Fitting a nanobody to an Immunity protein 45 domain

Oily side chains gain from being buried, while charged ones resist losing their water unless they find a partner. This site on an Immunity protein 45 domain-containing protein from Bacteroidota mixes the two, so a binder must cover aromatic and aliphatic groups while accommodating the charges beside them. The structures and outcomes here are computed, with the interface of each model assessed and nothing measured.

Target sequence: MEQRSRLLDYKQDISRGCVFRCKAKYPYEEVVDFMVAESFDNGELRYVLYVISGYKAGSLLVRLPKDALSTNFGLNWKWVVENWNDWIYLDCGVEDVWVVEKSVPTLD

Starting nanobody: QVQLVESGGALVQPGGSLRLSCAASGFTYDPAIERWYRQAPGKEREWVAGMTIALGTTSYEDSVKGRFTISRDDARNTVYLQMNSLKPEDTAVYYCNVIAGGSYWGQGTQVTVSS

A model of the two together, with the target as the first chain:
């Protein structure tokens, strides 16, 4: 079973490699996935989200502000919840977002 | 520095049309999300339309669906809001908002729909 939690229930830093799984409303499919990834801006860590599902997979969705960073690692959960519709994705209410933790795709 | 300049606001009669423009310049990072908001006197600013550039998708507030169309000209880095079948209720200052590594707002352009 895939490890996932509703975003509103996650309540912890969101690590790189985690996926936001969203219900798409209009005009698209039932689901779209955005992966949390690291990026560096003049040597400083920033986080970005990449589209990883559908025809647009591989596209940069958005570069998040420094305010989104956790004091430890990853994204600050409270910031993400409070800013979801303004900064990340307006077509899916924050209550309909899931966090899917990355499984390791290793070939043995 | 990022600059957003809205234009195209005017006084029009009910049933009329306007096209608003938001010319953008000075971005370090490509735009990711582009939106139009509006604020009527004595009311809170409300979302009108949005575009998620990576996905190529648009969305609209229910009261403007079928009447308003958001679009962009990539070559000119300009966002448009085509407003048709205008109603007195559409009277407001219209603002563009662009997410591009930061959140940026224009100064607004006044739309007045009056018989």
């Amino acid at each position: 079973m895939e490890q996932r939690s509703r975003l509103l229930d996650y309540k912890q830093d969101i690590s790189r490699g985690c996926v936001f799984r969203c219900k798409a409303k209009y005009p698209y499919e039932e689901v779209v996935d955005f992966m949390v990834a690291e990026s560096f801006d003049n040597g400083e860590l920033r986080y970005v989200l990449y589209v990883i599902s559908g025809y647009k997979a591989g596209s940069l969705l958005v570069r998040l502000p420094k305010d989104a960073l956790s004091t430890n690692f990853g994204l600050n959960w409270k910031w993400v919840v409070e800013n979801w519709n303004d900064w990340i994705y307006l077509d899916c209410g924050v209550e309909d977002v899931w966090v899917v933790e990355k499984s390791v795709p290793t070939l043995d | 520095q990022v600059q957003l300049v809205e234009s195209g606001g005017a006084l029009v009669q009910p049933g009329g049309s306007l096209r608003l423009s938001c010319a953008a310049s000075g971005f370090t990072y490509d735009p990711a999300i582009e939106r139009w908001y509006r604020q009527a006197p004595g009311k809170e600013r409300e979302w009108v339309a949005g575009m998620t550039i990576a996905l190529g998708t648009t969305s609209y507030e229910d009261s403007v669906k079928g009447r308003f169309t958001i679009s962009r000209d990539d070559a000119r880095n300009t966002v448009y809001l085509q407003m048709n079948s205008l109603k007195p209720e559409d009277t407001a200052v219209y603002y563009c908002n662009v997410i591009a590594g930061g959140s940026y707002w224009g100064q607004g352009t006044q739309v007045t729909v009056s018989s």

Numbering runs sequentially along each chain, without an antibody scheme. Changes are always in the nanobody, and each design is compared with the template, the best so far.

1. What do R to N at position 35 and G to A at position 101 do? R35 lies against the target's D86 and L90 and hydrogen-bonds to the D86 backbone; the G101 backbone bonds to target R46. Prediction: binding is much weaker, with no reliable placement. Asparagine may lack arginine's reach, though either change could be responsible.

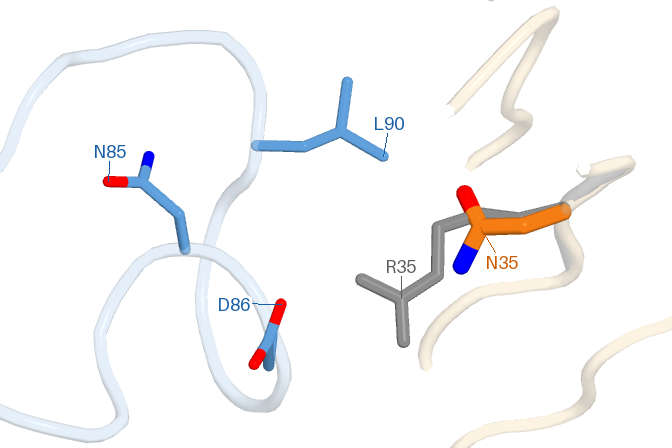
R to N at position 35, overlaid on the template's pose near target N85, D86 and L90, with the old side chain gray, the new orange and the target blue. Throughout, dashed lines are the polar contacts of just the one model drawn; only those that persist from model to model count as bonds in the text.

2. How does CDR2 take G to L at position 50 and G to S at position 56? G50 grazes target L90, and the G56 backbone hydrogen-bonds to target Y28. Prediction: a much weaker binder, its position uncertain. Either new side chain might crowd the loop.

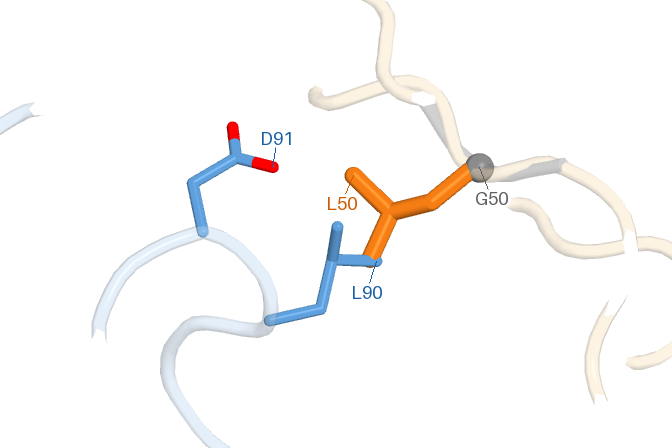
G to L at position 50, overlaid on the template's pose by target L90 and D91.

3. What follows from Y to F at position 29 and T to N at position 57? Y29 touches target D41 and R63, hydrogen-bonding to D41, while T57 rests on target Y28. Prediction: binding is far weaker, and the model settles on no arrangement. Phenylalanine may leave those charges without a polar partner, but its effect is not isolated.

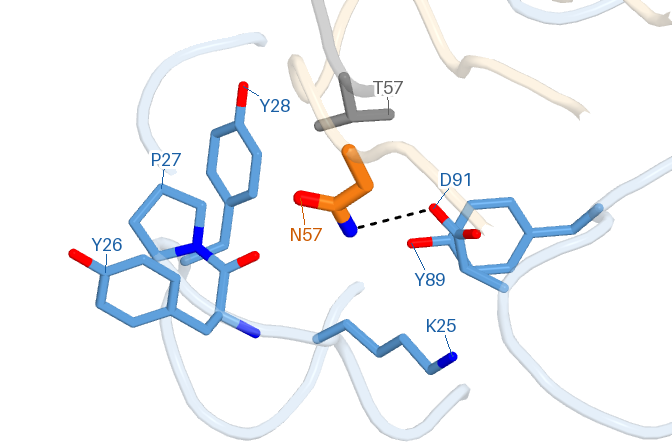
T to N at position 57, with target Y28 and its surroundings.

4. What about T to I at position 52 alone? T52 brushes target L61 and Y89. Prediction: this is expected to be a much weaker binder, without a trustworthy pose. Such light contacts explain little; threonine's size or hydroxyl may help shape CDR2.

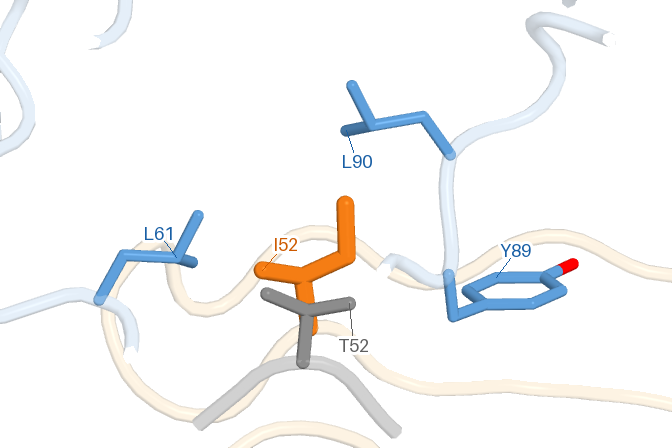
T to I at position 52, near target L61, Y89 and L90.

5. How does S to W at position 59 fare? S59 hydrogen-bonds to target D91. Prediction: binding weakens sharply, and the complex is poorly defined. A bulky ring probably cannot stand in for a small hydroxyl beside this carboxylate.

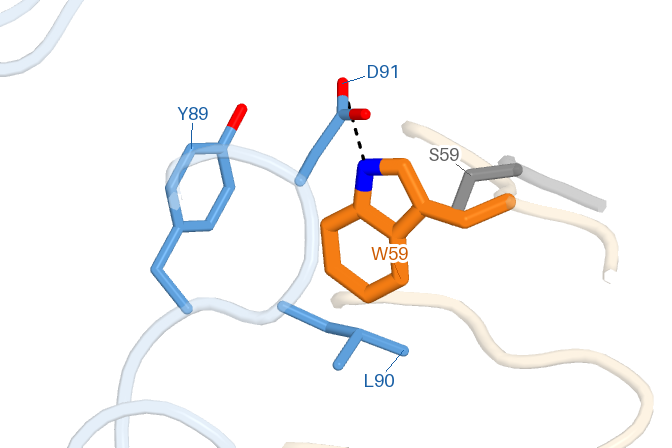
S to W at position 59, beside target Y89, L90 and D91.

6. What comes of I to L at position 33 and G to I at position 56? I33 sits against target W87 and I88, and G56 makes its backbone bond to target Y28. Prediction: much weaker binding, with no dependable model of the contacts. Leucine's different branching or the added bulk at 56 could be the cause.

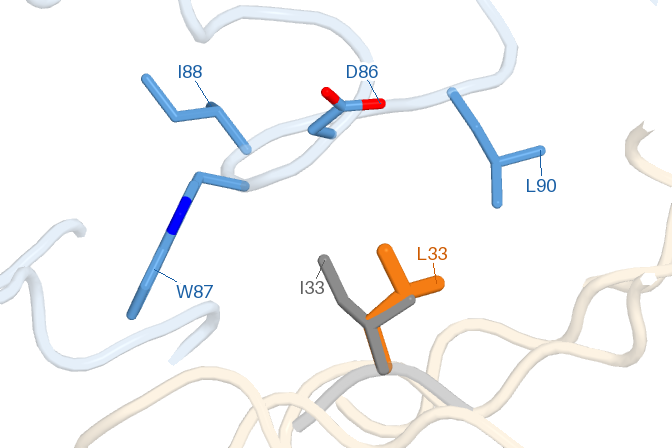
I to L at position 33, overlaid on the template's pose near target W87 and I88.

7. And G to D at position 56 with S to Q at position 103? G56 bonds to target Y28, and S103 in CDR3 leans on target W87. Prediction: binding is stronger, and this becomes the template. D56 only skims target K56, and Q103 skims W87, while the nanobody's T58 backbone gains a hydrogen bond to target K25. Aspartate may suit these nearby lysines, but neither change can be credited separately.

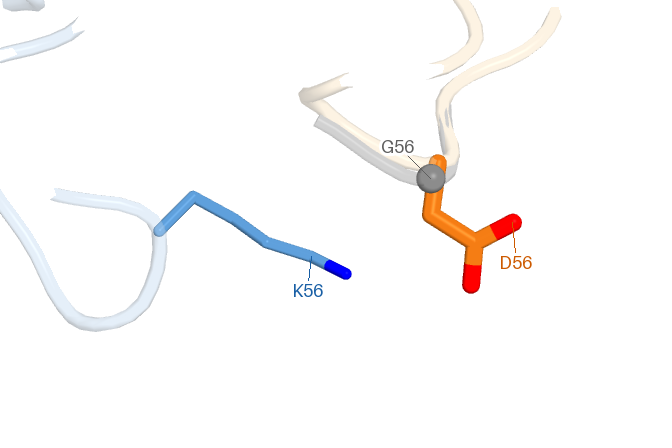
G to D at position 56, beside target K56.

8. Where do Y to D at position 29 and E to M at position 34 lead? Y29 bonds to target D41 and touches R63; E34 has no consistent target contact. Prediction: a stronger binder, so both changes are kept. D29 forms a salt bridge with R63, M34 still makes no lasting contact, and the nanobody's L55 loses touch with target L61. The charge pair is the likelier explanation, though M34 could help indirectly.

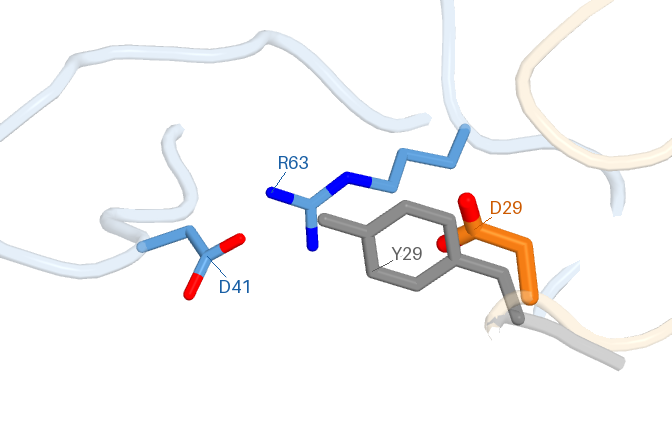
Y to D at position 29, with target D41 and R63.

9. What happens with M to W at position 51 and D to V at position 56? M51 lightly meets target L90, as D56 does target P27 and K56. Prediction: binding is much weaker and the docking uncertain. Tryptophan may distort CDR2, or valine may be a poor neighbor for the lysine.

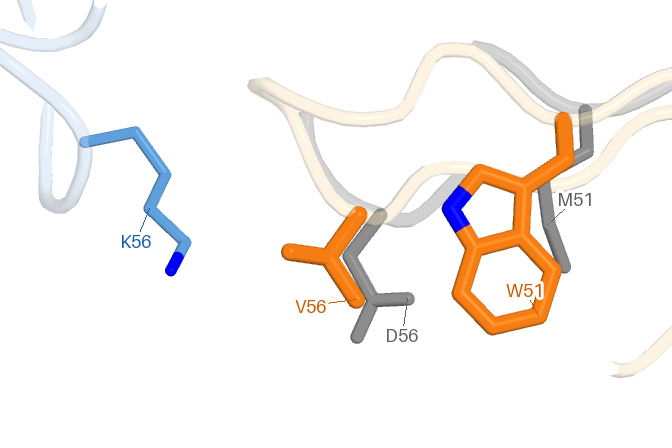
D to V at position 56 and M to W at position 51, with target K56.

10. How do T to I at position 57 and I to L at position 99 play out? In this template T57 hydrogen-bonds to target D91, and I99 lies against target W87. Prediction: a far weaker binder that cannot be placed reliably. Isoleucine lacks the hydroxyl for that bond, and leucine may fit the tryptophan differently.

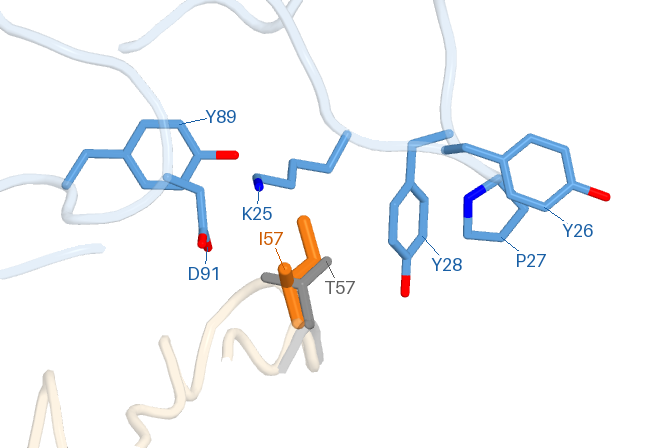
T to I at position 57, with target Y89, D91 and neighbors.

11. What does I to F at position 33 do by itself? I33 contacts target W87 and I88. Prediction: binding is stronger, making this the template. F33 keeps both contacts and reaches target L61 and V62, while the nanobody's framework W47 meets target L90. The broad ring seems to fill this hydrophobic patch better, outweighing the lost contacts of T52 with target Y89 and T57 with target D91.

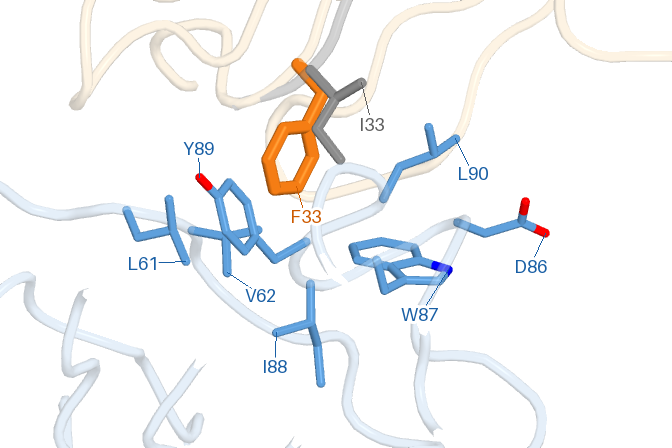
I to F at position 33, among target L61, V62, W87 and I88.

12. How does F to I at position 33 combine with G to R at position 102? F33 spans target L61, V62, W87 and I88, and G102 just reaches W87. Prediction: much weaker binding. I33 gives up L61 and V62, R102 merely grazes W87, and the nanobody's W47 and Q103 lose their packing. Gains elsewhere, including a salt bridge from R35 to target D86, do not compensate. Losing the ring probably accounts for part of the drop.

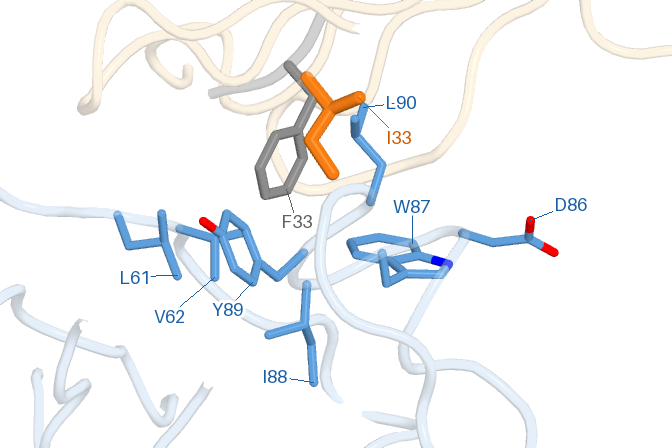
F to I at position 33, with target L61, V62, W87 and I88.

13. What of F to M at position 33 and G to K at position 101? F33 covers the same patch, and the G101 backbone bonds to target R46. Prediction: this design is expected to bind far more weakly. M33 touches target W87, I88 and L90 but misses L61 and V62; K101 trades the R46 bond for a salt bridge with target D41. The new charge pair apparently cannot offset those losses.

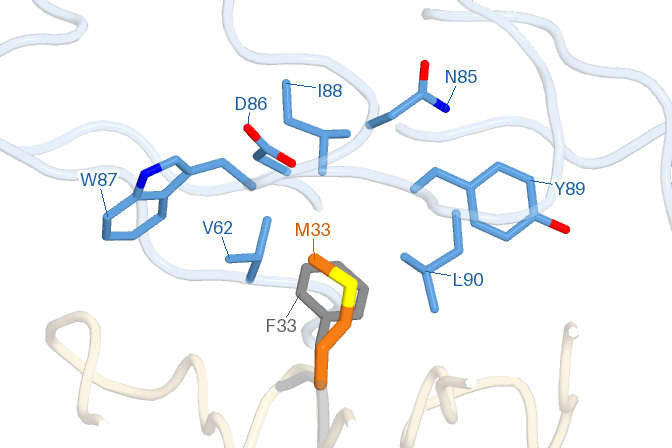
F to M at position 33, near target V62, W87, I88 and L90.

14. What results from A to F at position 32 and R to L at position 35? A32 rests against target V62, and R35 now bonds to the backbone of target N85 and D86. Prediction: binding falls steeply, with the pose left in doubt. Leucine cannot make those bonds, and phenylalanine may be too large.

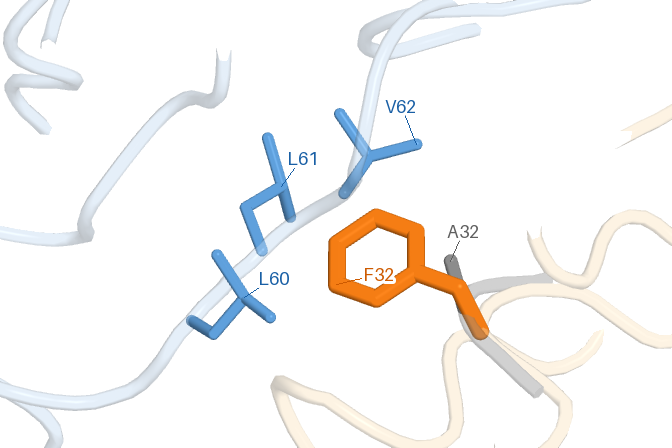
A to F at position 32, overlaid on the template's pose by target L60, L61 and V62.

15. And A to V at position 32 on its own? The alanine's methyl group meets target V62. Prediction: a much weaker binder, with no convincing placement. Even valine seems too big, suggesting a tight fit that would exclude phenylalanine as well.

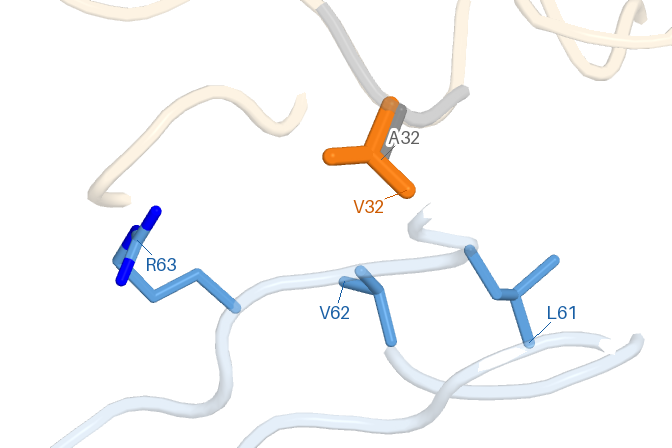
A to V at position 32, overlaid on the template's pose by target L61, V62 and R63.

16. How do D to F at position 29 and S to E at position 59 compare with the template? D29 pairs with target R63, and S59 bonds to target D91. Prediction: binding is far weaker and the geometry unresolved. Phenylalanine cannot form the salt bridge, and glutamate could repel D91.

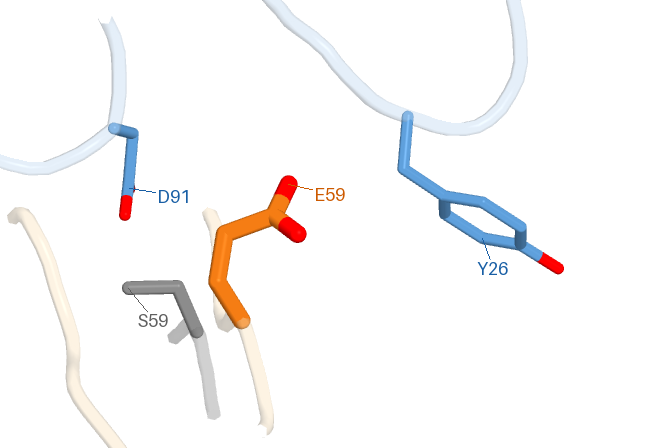
S to E at position 59, with target Y26 and D91.

17. What is the effect of T to N at position 52 and A to L at position 54? T52 brushes target L61, Y89 and D91, and A54 touches L61. Prediction: much weaker binding, in a shifted pose. N52 hydrogen-bonds to Y89 and D91, and L54 reaches target F34, V51 and K56. However, A32 and F33 both leave target V62, and F33 leaves W87. The larger CDR2 residues may pull CDR1 off its hydrophobic seat.

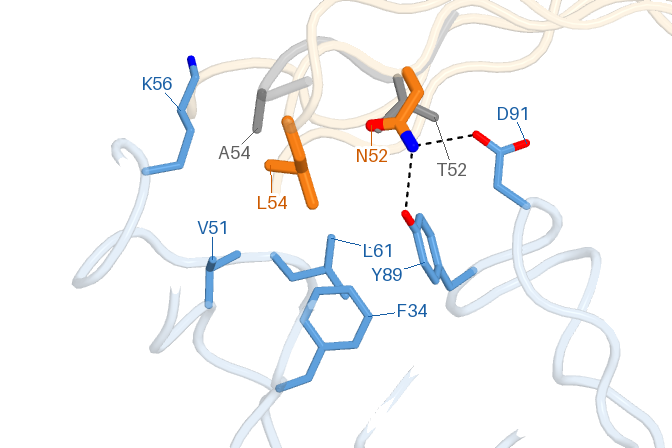
A to L at position 54 and T to N at position 52, with the template overlaid on the new pose near target F34, V51, Y89 and D91.

The best overall is design 11, which carries D29, F33, M34, D56 and Q103. It has a confidently modelled interface and is expected to be a much stronger binder than the starting nanobody.

Final sequence: QVQLVESGGALVQPGGSLRLSCAASGFTDDPAFMRWYRQAPGKEREWVAGMTIALDTTSYEDSVKGRFTISRDDARNTVYLQMNSLKPEDTAVYYCNVIAGGQYWGQGTQVTVSS

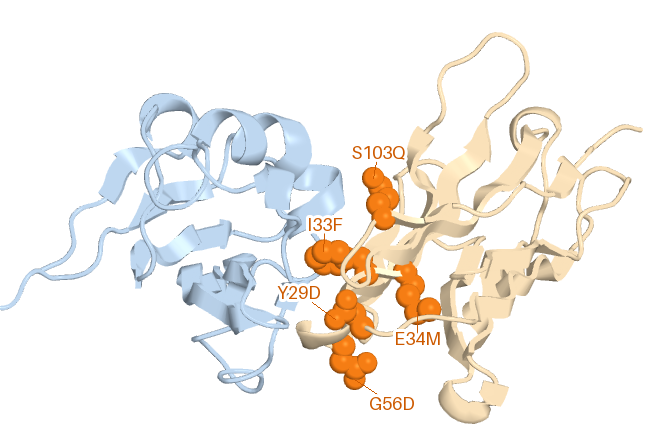
The final complex, with the target pale blue, the nanobody pale orange and side chains that differ from the start as orange spheres.

The predictions favor a hydrophobic center with a matched polar rim. At the center, nanobody position 33 does best with an aromatic ring spanning target L61, V62, W87 and I88, beside a small alanine at 32. I99 and Q103 also cover target W87, W47 covers L90, A54 meets L61, and L55 lies against the target's F34, V51 and Y89.

At the rim, the favored design offers aspartate at 29 to target R63, arginine at 35 to the N85 and D86 backbone, serine at 59 to D91, and the backbone of glycine 101 to R46, with aspartate at 56 near K56. Most of these preferences rest on paired changes and so remain tentative.

The clearest things to avoid are extra bulk at 32, isoleucine at 52 and tryptophan at 59. New hydrogen bonds or salt bridges also look like a poor trade when position 33 loses part of its hydrophobic patch.